The target is a YkgJ family cysteine cluster protein from Bacteroidota.

Target sequence: MPKDPSFNKLFQRIRAKKPKDLDMQFSKAHEEVFKQVECLSCGNCCKTTSPMWNETDIQRVAKHLKMKVADFLDAYLVKDADGDWVYPASPCPFLLEDNACDIYEQRPKACREYPHTDRKNMLGILKLTQTNTLICPAVSQIMEKLERIYH

Starting minibinder sequence: SEDELRERRLWARERFYRMMLKQAPEQIRVLIRRIRKLIRRLREAEDPEERRRIIKVIRLLIRRLRSVIRTYRQTQRELAENRRELAEVLARLS

This is the structural model for those sequences.
Amino acid sequence: MPKDPSFNKLFQRIRAKKPKDLDMQFSKAHEEVFKQVECLSCGNCCKTTSPMWNETDIQRVAKHLKMKVADFLDAYLVKDADGDWVYPASPCPFLLEDNACDIYEQRPKACREYPHTDRKNMLGILKLTQTNTLICPAVSQIMEKLERIYH
Amino acid sequence: SEDELRERRLWARERFYRMMLKQAPEQIRVLIRRIRKLIRRLREAEDPEERRRIIKVIRLLIRRLRSVIRTYRQTQRELAENRRELAEVLARLS
Repeated sequence: MPKDPSFNKLFQRIRAKKPKDLDMQFSKAHEEVFKQVECLSCGNCCKTTSPMWNETDIQRVAKHLKMKVADFLDAYLVKDADGDWVYPASPCPFLLEDNACDIYEQRPKACREYPHTDRKNMLGILKLTQTNTLICPAVSQIMEKLERIYH
Repeated sequence: SEDELRERRLWARERFYRMMLKQAPEQIRVLIRRIRKLIRRLREAEDPEERRRIIKVIRLLIRRLRSVIRTYRQTQRELAENRRELAEVLARLS
């Protein structure tokens, strides 16, 4: 029987056991995996997710593109139901044909921090992390490492 | 085993590609609605500078619409290749 690609049983064990070393093990696995994974060639999160843009992100990128903020918002973003600035559609407008990001150095904070596998209180974001196993190959590999730790 | 890990990763990619293909029609409709809304604004705009700004945004959205369609077609090809790889791995595991 193939193992579940979303790691259901592993996430259930982690929720039940609430390991005190969870954040450390995530951080260690994160560092190991990101030494080898090439996000610039993958592009999966840019193809499917819509990061939140804070005001600082908007101003930085609009300035980089030499656009008025109002024109930038009109071209690229909408407010969602929660009042957050997001893309109106996937994929990301800055995703290039080779899966690189046209604005990599100026990218929003949410893109810089994705997939959030090296944070404190990983126990609090297990549902998000599980969703990301099906999007981000790095998260899948991180969970493979944790599966060997948390039998 | 290496084949068991590869099988799991290929099933994850299968789900990812299927999700992308399922979402693409709505993404196209969203972009078309935005383009239509901007075309209506352009018809009503009298200020030449405002008209130029609207035209620039429409052009960006049209390029983006073409990119979404291109990505959809590439995803169809990638899913087909992923299924071929999965069949090979499943044969080795049998």

All structures and binding effects here come from computation, not from measurement.

## Trial 1: R8K

The predicted effect of R8K on binding is strongly unfavorable. In the starting design, R8 on the binder's first helix lies against target K3, P5 and F7, hydrogen bonds to the backbone of D4 and forms a salt bridge with E147. Lysine keeps the charge, yet the variant cannot be placed reliably on the target. This suggests that arginine's broad, hydrogen-bonding guanidinium group matters beyond its charge. The starting design remains the current lead.

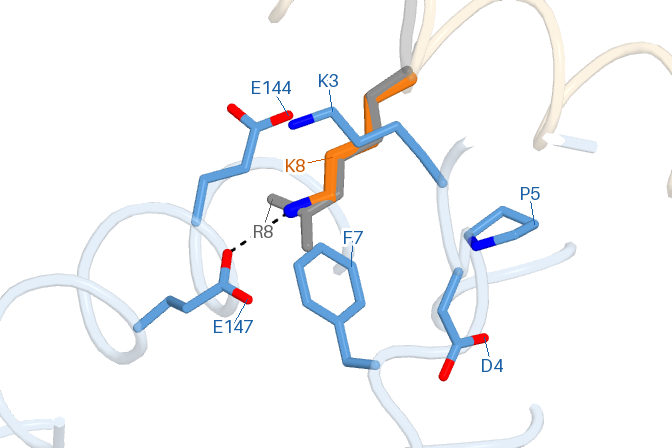
R8K is shown with the old side chain in gray, the new one in orange, and target K3, D4, P5, F7, E144 and E147 in blue. These views use one predicted model apiece and draw its polar contacts as dashes; the description keeps to bonds found in a majority of the models.

## Trial 2: R8M

Binding after R8M is predicted to be weaker. Methionine removes a positive charge near target K3, but it cannot pair with target E147 or donate a side-chain hydrogen bond to D4. No dependable bound structure emerges, so we can only infer that these losses outweigh any relief from repulsion. The change is dropped.

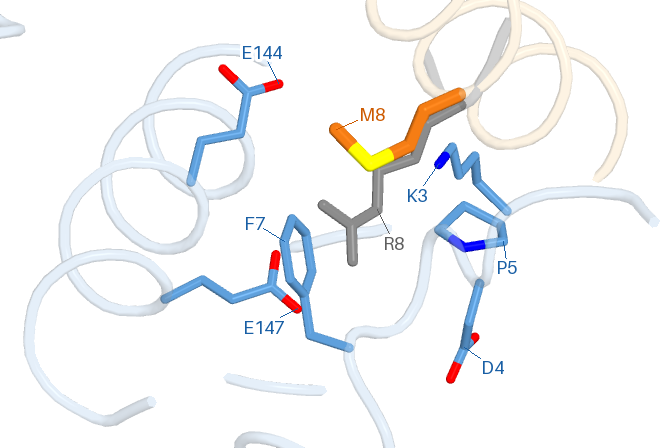
R8M is shown with target K3, D4, P5, F7 and E147.

## Trial 3: F16W

Modelled binding with F16W worsens. Binder F16, on the first helix, rests against target N44, T48 and I135. Tryptophan is also aromatic, but its larger ring system may not fit this space. Its actual contacts are uncertain, and the current lead keeps phenylalanine.

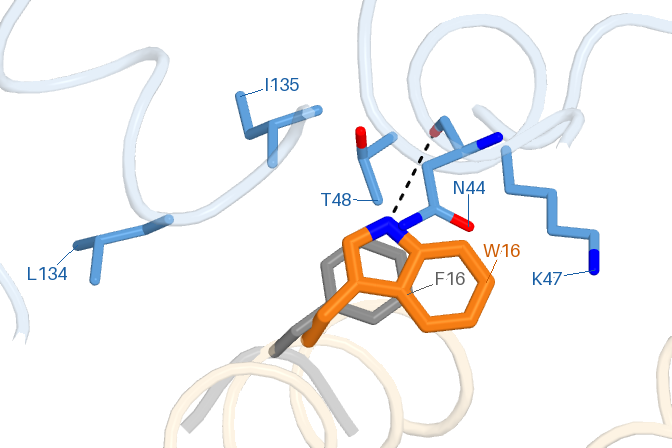
F16W appears beside target N44, K47, T48, L134 and I135.

## Trial 4: M20W

The M20W mutant is expected to bind less tightly than the current lead. One helical turn beyond F16, binder M20 lies against target K47 and T48. A flexible methionine can follow such a surface where a bulky, rigid indole probably cannot, although there is no trustworthy model of the new complex to confirm this. Methionine stays.

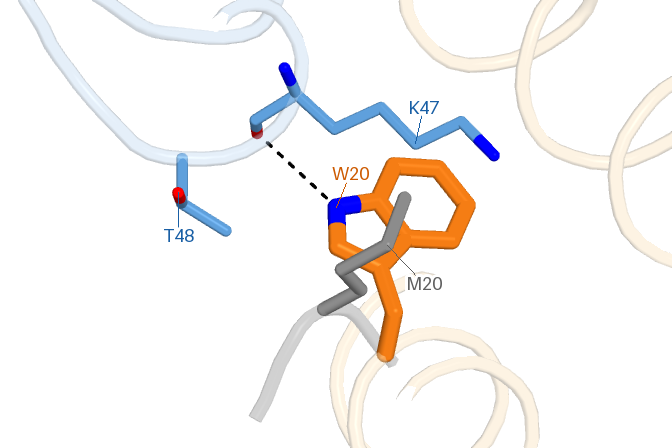
M20W is shown with target K47 and T48.

## Trial 5: R53E

The computed effect of R53E is unfavorable for binding. R53, on the binder's second helix, forms a salt bridge with target D71 while sitting near the positive target K68. Reversing the charge might suit K68, but it sets one acid against another at D71. The variant's placement is uncertain, though the result suggests that pairing with D71 matters more. The change is set aside.

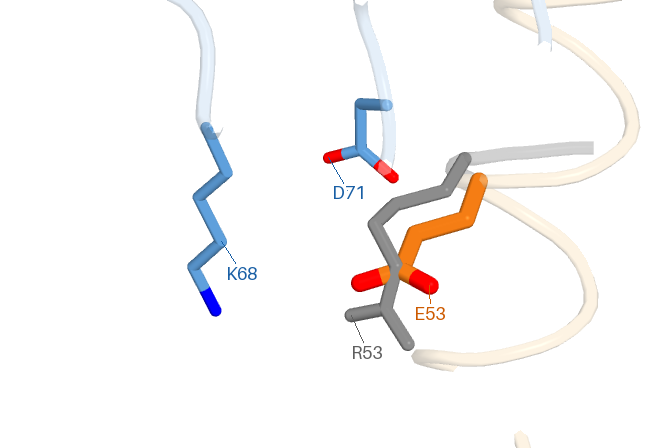
R53E is laid onto the earlier design's pose, beside target K68 and D71.

## Trial 6: R64L

Predicted binding after R64L is about the same. Binder R64, on the second helix, hydrogen bonds to the backbone of target A89 and P91 and touches P93. Leucine gives up those bonds and sits against target Y76 and P93. Elsewhere, binder Q27 gains a hydrogen bond to target S90, while binder L31 loses contact with target A89. Nonpolar packing seems to make up for the lost polar contacts, and the current lead is unchanged.

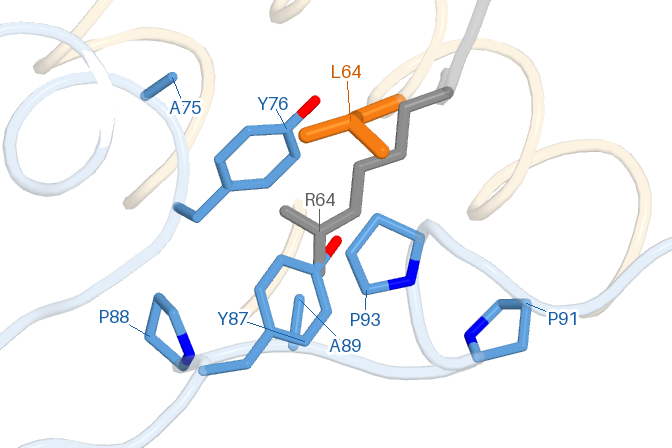
R64L is shown among target Y76, Y87, P88, A89, P91 and P93.

## Trial 7: F16N

Binding with F16N is predicted to worsen. A small polar amide replaces the ring that covers target N44, T48 and I135, and the binder no longer settles into a clear position. The likely cost is the loss of hydrophobic surface against I135 and the methyl group of T48. The binder retains F16.

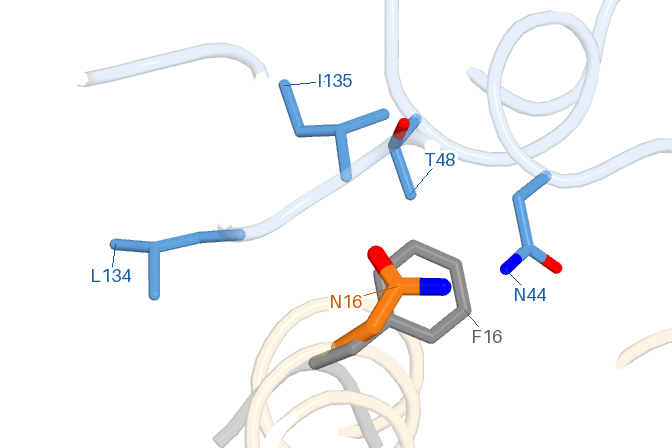
F16N appears with target N44, T48, L134 and I135.

## Trial 8: R8F

The R8F mutant is predicted to hold the target less tightly than the current lead does. A phenyl ring could in principle lie against target P5 and F7, but it cannot reproduce arginine's bonds to D4 and E147. The bound arrangement is again unresolved. Neither charge nor nonpolar bulk alone appears sufficient here, though the contacts do not explain why lysine fares especially poorly. Arginine stays.

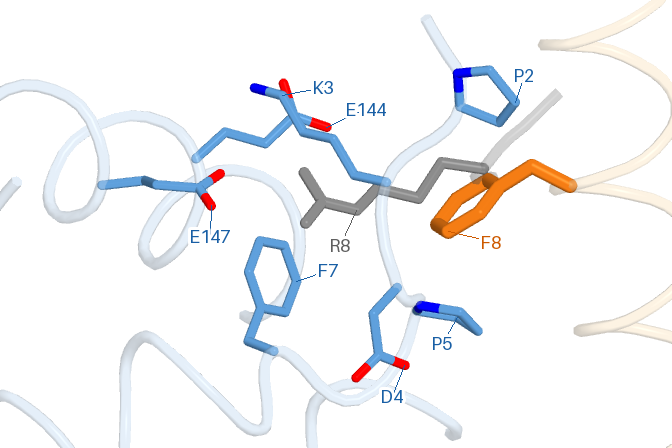
R8F is shown with target P2, K3, D4, P5, F7 and E147.

## Trial 9: Q27S

Q27S has a favorable predicted effect on binding. Binder Q27, on the first helix, touches target A89 and S90 and hydrogen bonds to the S90 backbone. Serine still touches S90, but now bonds to target Y87 through both its backbone and its side chain, and to the backbone of target P91.

Other binder residues adjust: F16 reaches target K47, M20 reaches target P91, and Q23 hydrogen bonds to target S90. In exchange, binder L31 and V57 lose contact with target A89 and A75, respectively, and binder R64 loses its bond to A89. A short polar side chain may let the helix sit more snugly against this target loop. The Q27S variant becomes the current lead.

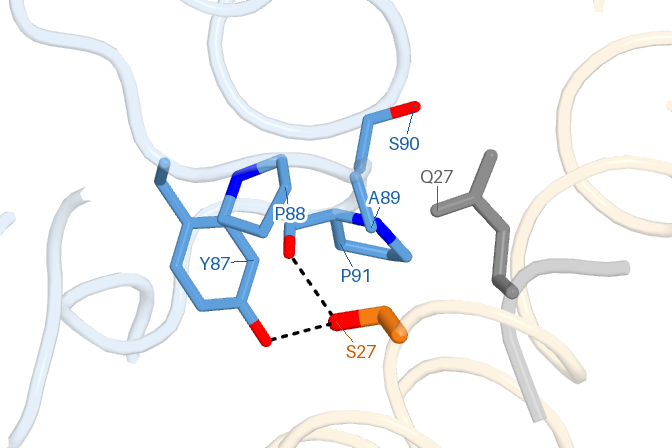
Q27S is shown beside target Y87, P88, A89, S90 and P91.

## Trial 10: S27A

Computed binding after S27A is weaker. Alanine lacks the hydroxyl, loses the hydrogen bonds to target Y87 and P91, and only grazes A89 and S90. Binder M20, Q23 and V30 also lose contacts with that loop, despite gains between binder R15 and target P5 and between binder R53 and target D71. Small size alone thus seems insufficient, and serine is kept.

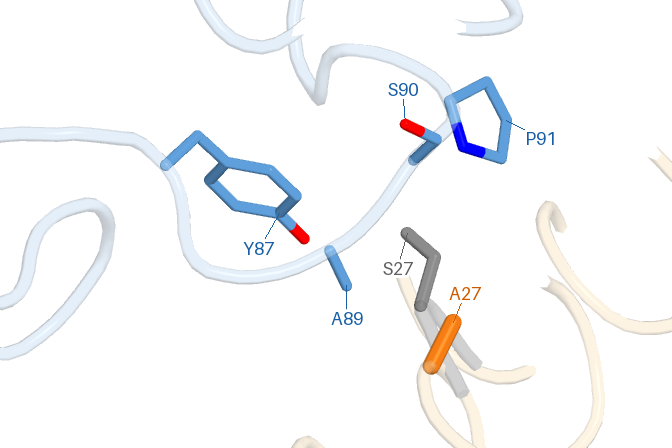
S27A appears with target Y87, A89, S90 and P91.

## Trial 11: R9Q

Predicted binding with R9Q holds roughly steady. Binder R9, on the first helix, forms a salt bridge with target E144, whereas glutamine makes no lasting contact with the target. The bridge apparently adds little, perhaps because water competes for both charges. The change is not carried forward.

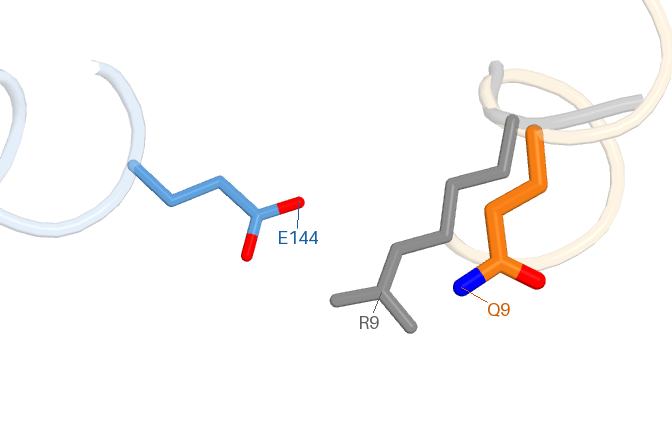
R9Q is shown with target E144.

## Trial 12: M20L

The M20L mutant is expected to bind more weakly than the current lead. Leucine preserves the contacts with target K47 and T48 but no longer reaches P91. A salt bridge between binder R63 and target D102 also disappears. Taken with M20W, this suggests that the site prefers a slender, flexible chain to a branched or bulky one. The binder keeps M20.

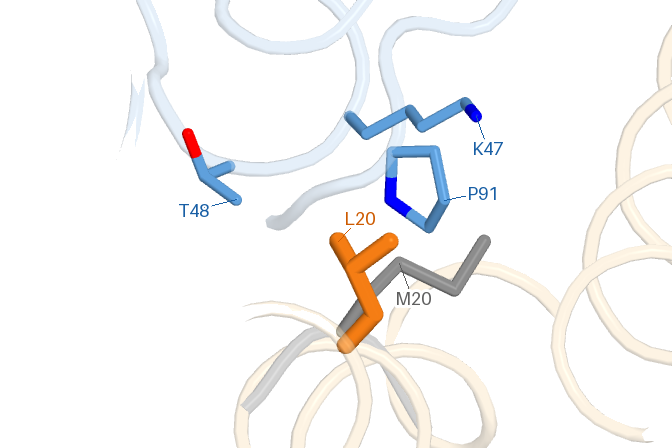
M20L is shown beside target K47, T48 and P91.

## Trial 13: R64W

The modelled effect of R64W on binding is strongly favorable. In the current lead, binder R64 lies against target P93, F94 and D102 and forms a salt bridge with D102. Tryptophan instead nestles among target Y76, Y87, P88, A89 and P93 and hydrogen bonds to the P91 backbone. Tyrosine and proline rings are good partners for an indole, whose NH can also donate a hydrogen bond. That combination may explain why tryptophan helps where leucine, tried before Q27S, made little difference.

The neighboring contacts rearrange. Binder S27 trades its bonds to target Y87 for one to the S90 backbone, binder S27 and L31 both gain contact with target A89, and binder M20 leaves target P91. R64W joins Q27S in the current lead.

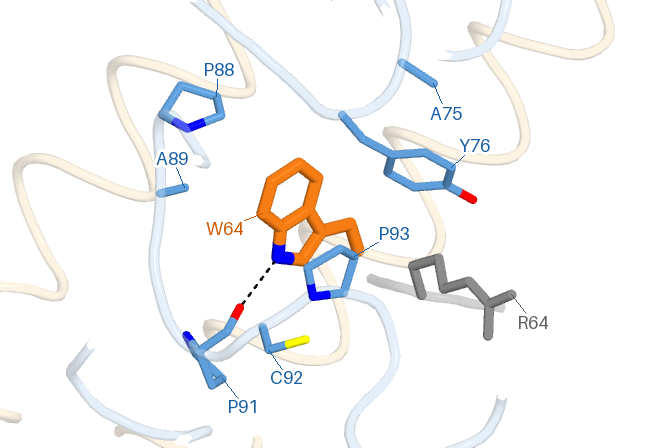
R64W is shown among target A75, Y76, P88, A89, P91, C92 and P93.

## Trial 14: L61V

Binding after L61V is computed to be about the same. On the binder's second helix, either leucine or valine touches target A75, so the extra length of leucine appears unnecessary for this nonpolar contact. The current lead retains L61.

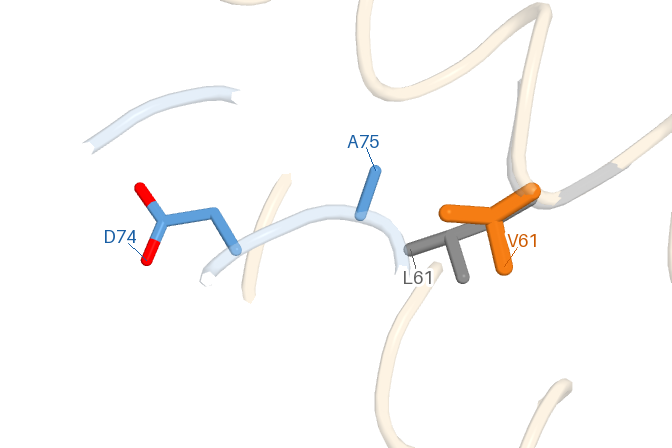
L61V appears with target D74 and A75.

## Trial 15: F16L

Binding with F16L is expected to hold at about the same level. Leucine loses the contact with target K47 but still covers N44, T48 and I135. Alongside the earlier tryptophan and asparagine results, this points to a need for moderate hydrophobic bulk, with aromaticity optional. Phenylalanine remains in the current lead.

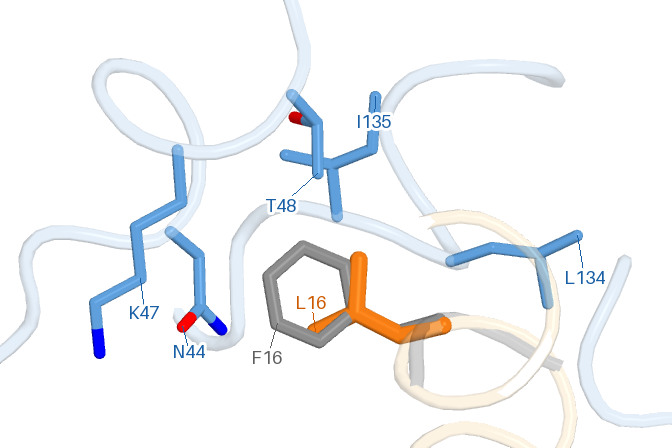
F16L is shown with target N44, K47, T48, L134 and I135.

## Trial 16: E4D

The E4D mutant is predicted to bind much as the current lead does. Binder E4, near the start of the first helix, has no persistent target contact, and aspartate merely brushes target K3. Shortening a peripheral side chain while preserving its charge probably disturbs little. The change is not adopted.

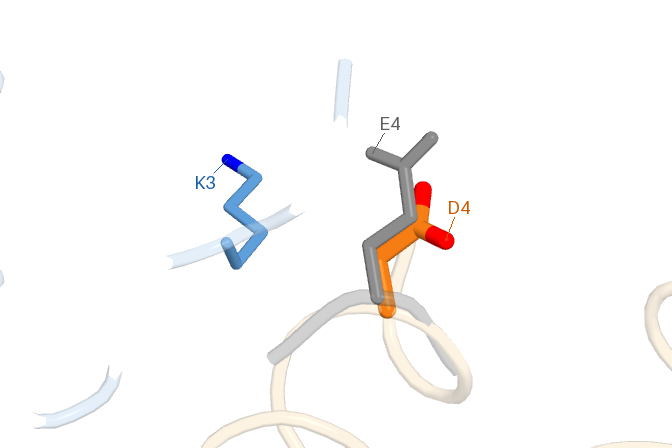
E4D is shown beside target K3.

## What this target wants from a binder

The best design overall carries Q27S and R64W, and its predicted binding is far better than that of the starting design.

Final sequence: SEDELRERRLWARERFYRMMLKQAPESIRVLIRRIRKLIRRLREAEDPEERRRIIKVIRLLIRWLRSVIRTYRQTQRELAENRRELAEVLARLS

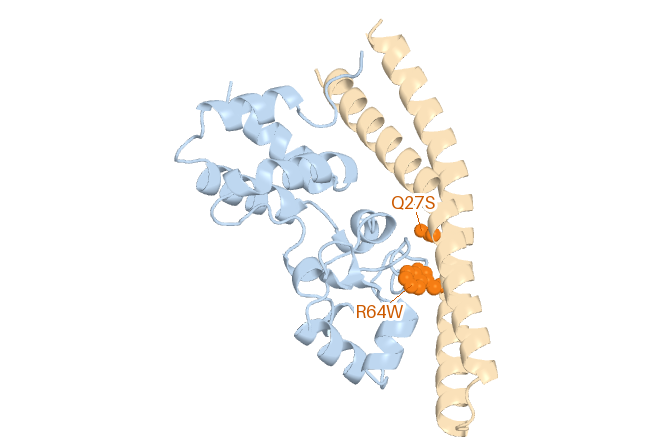
The whole final complex is shown with the target in pale blue, the binder in pale orange, and the side chains changed by Q27S and R64W as orange spheres.

The predictions favor a binder that engages the target loop from Y87 to P93 with both helices. Tryptophan at binder position 64 brings the largest gain, apparently by combining broad packing with a hydrogen bond to the target backbone. Position 27 favors serine, small but able to hydrogen bond, over glutamine or alanine.

Elsewhere on the binder, the predictions favor arginine at position 8, between the target's N-terminal segment and E147, and arginine at 53, opposite target D71. The surface around target T48 suits a medium-sized hydrophobic residue, phenylalanine or leucine, at binder position 16 and a flexible methionine at 20. Binder positions 4, 9 and 61 tolerate the changes tried.

The changes to avoid, by these predictions, are lysine or the nonpolar methionine and phenylalanine at 8, oversized or small polar side chains at 16, bulky or branched ones at 20, and a negative charge at 53.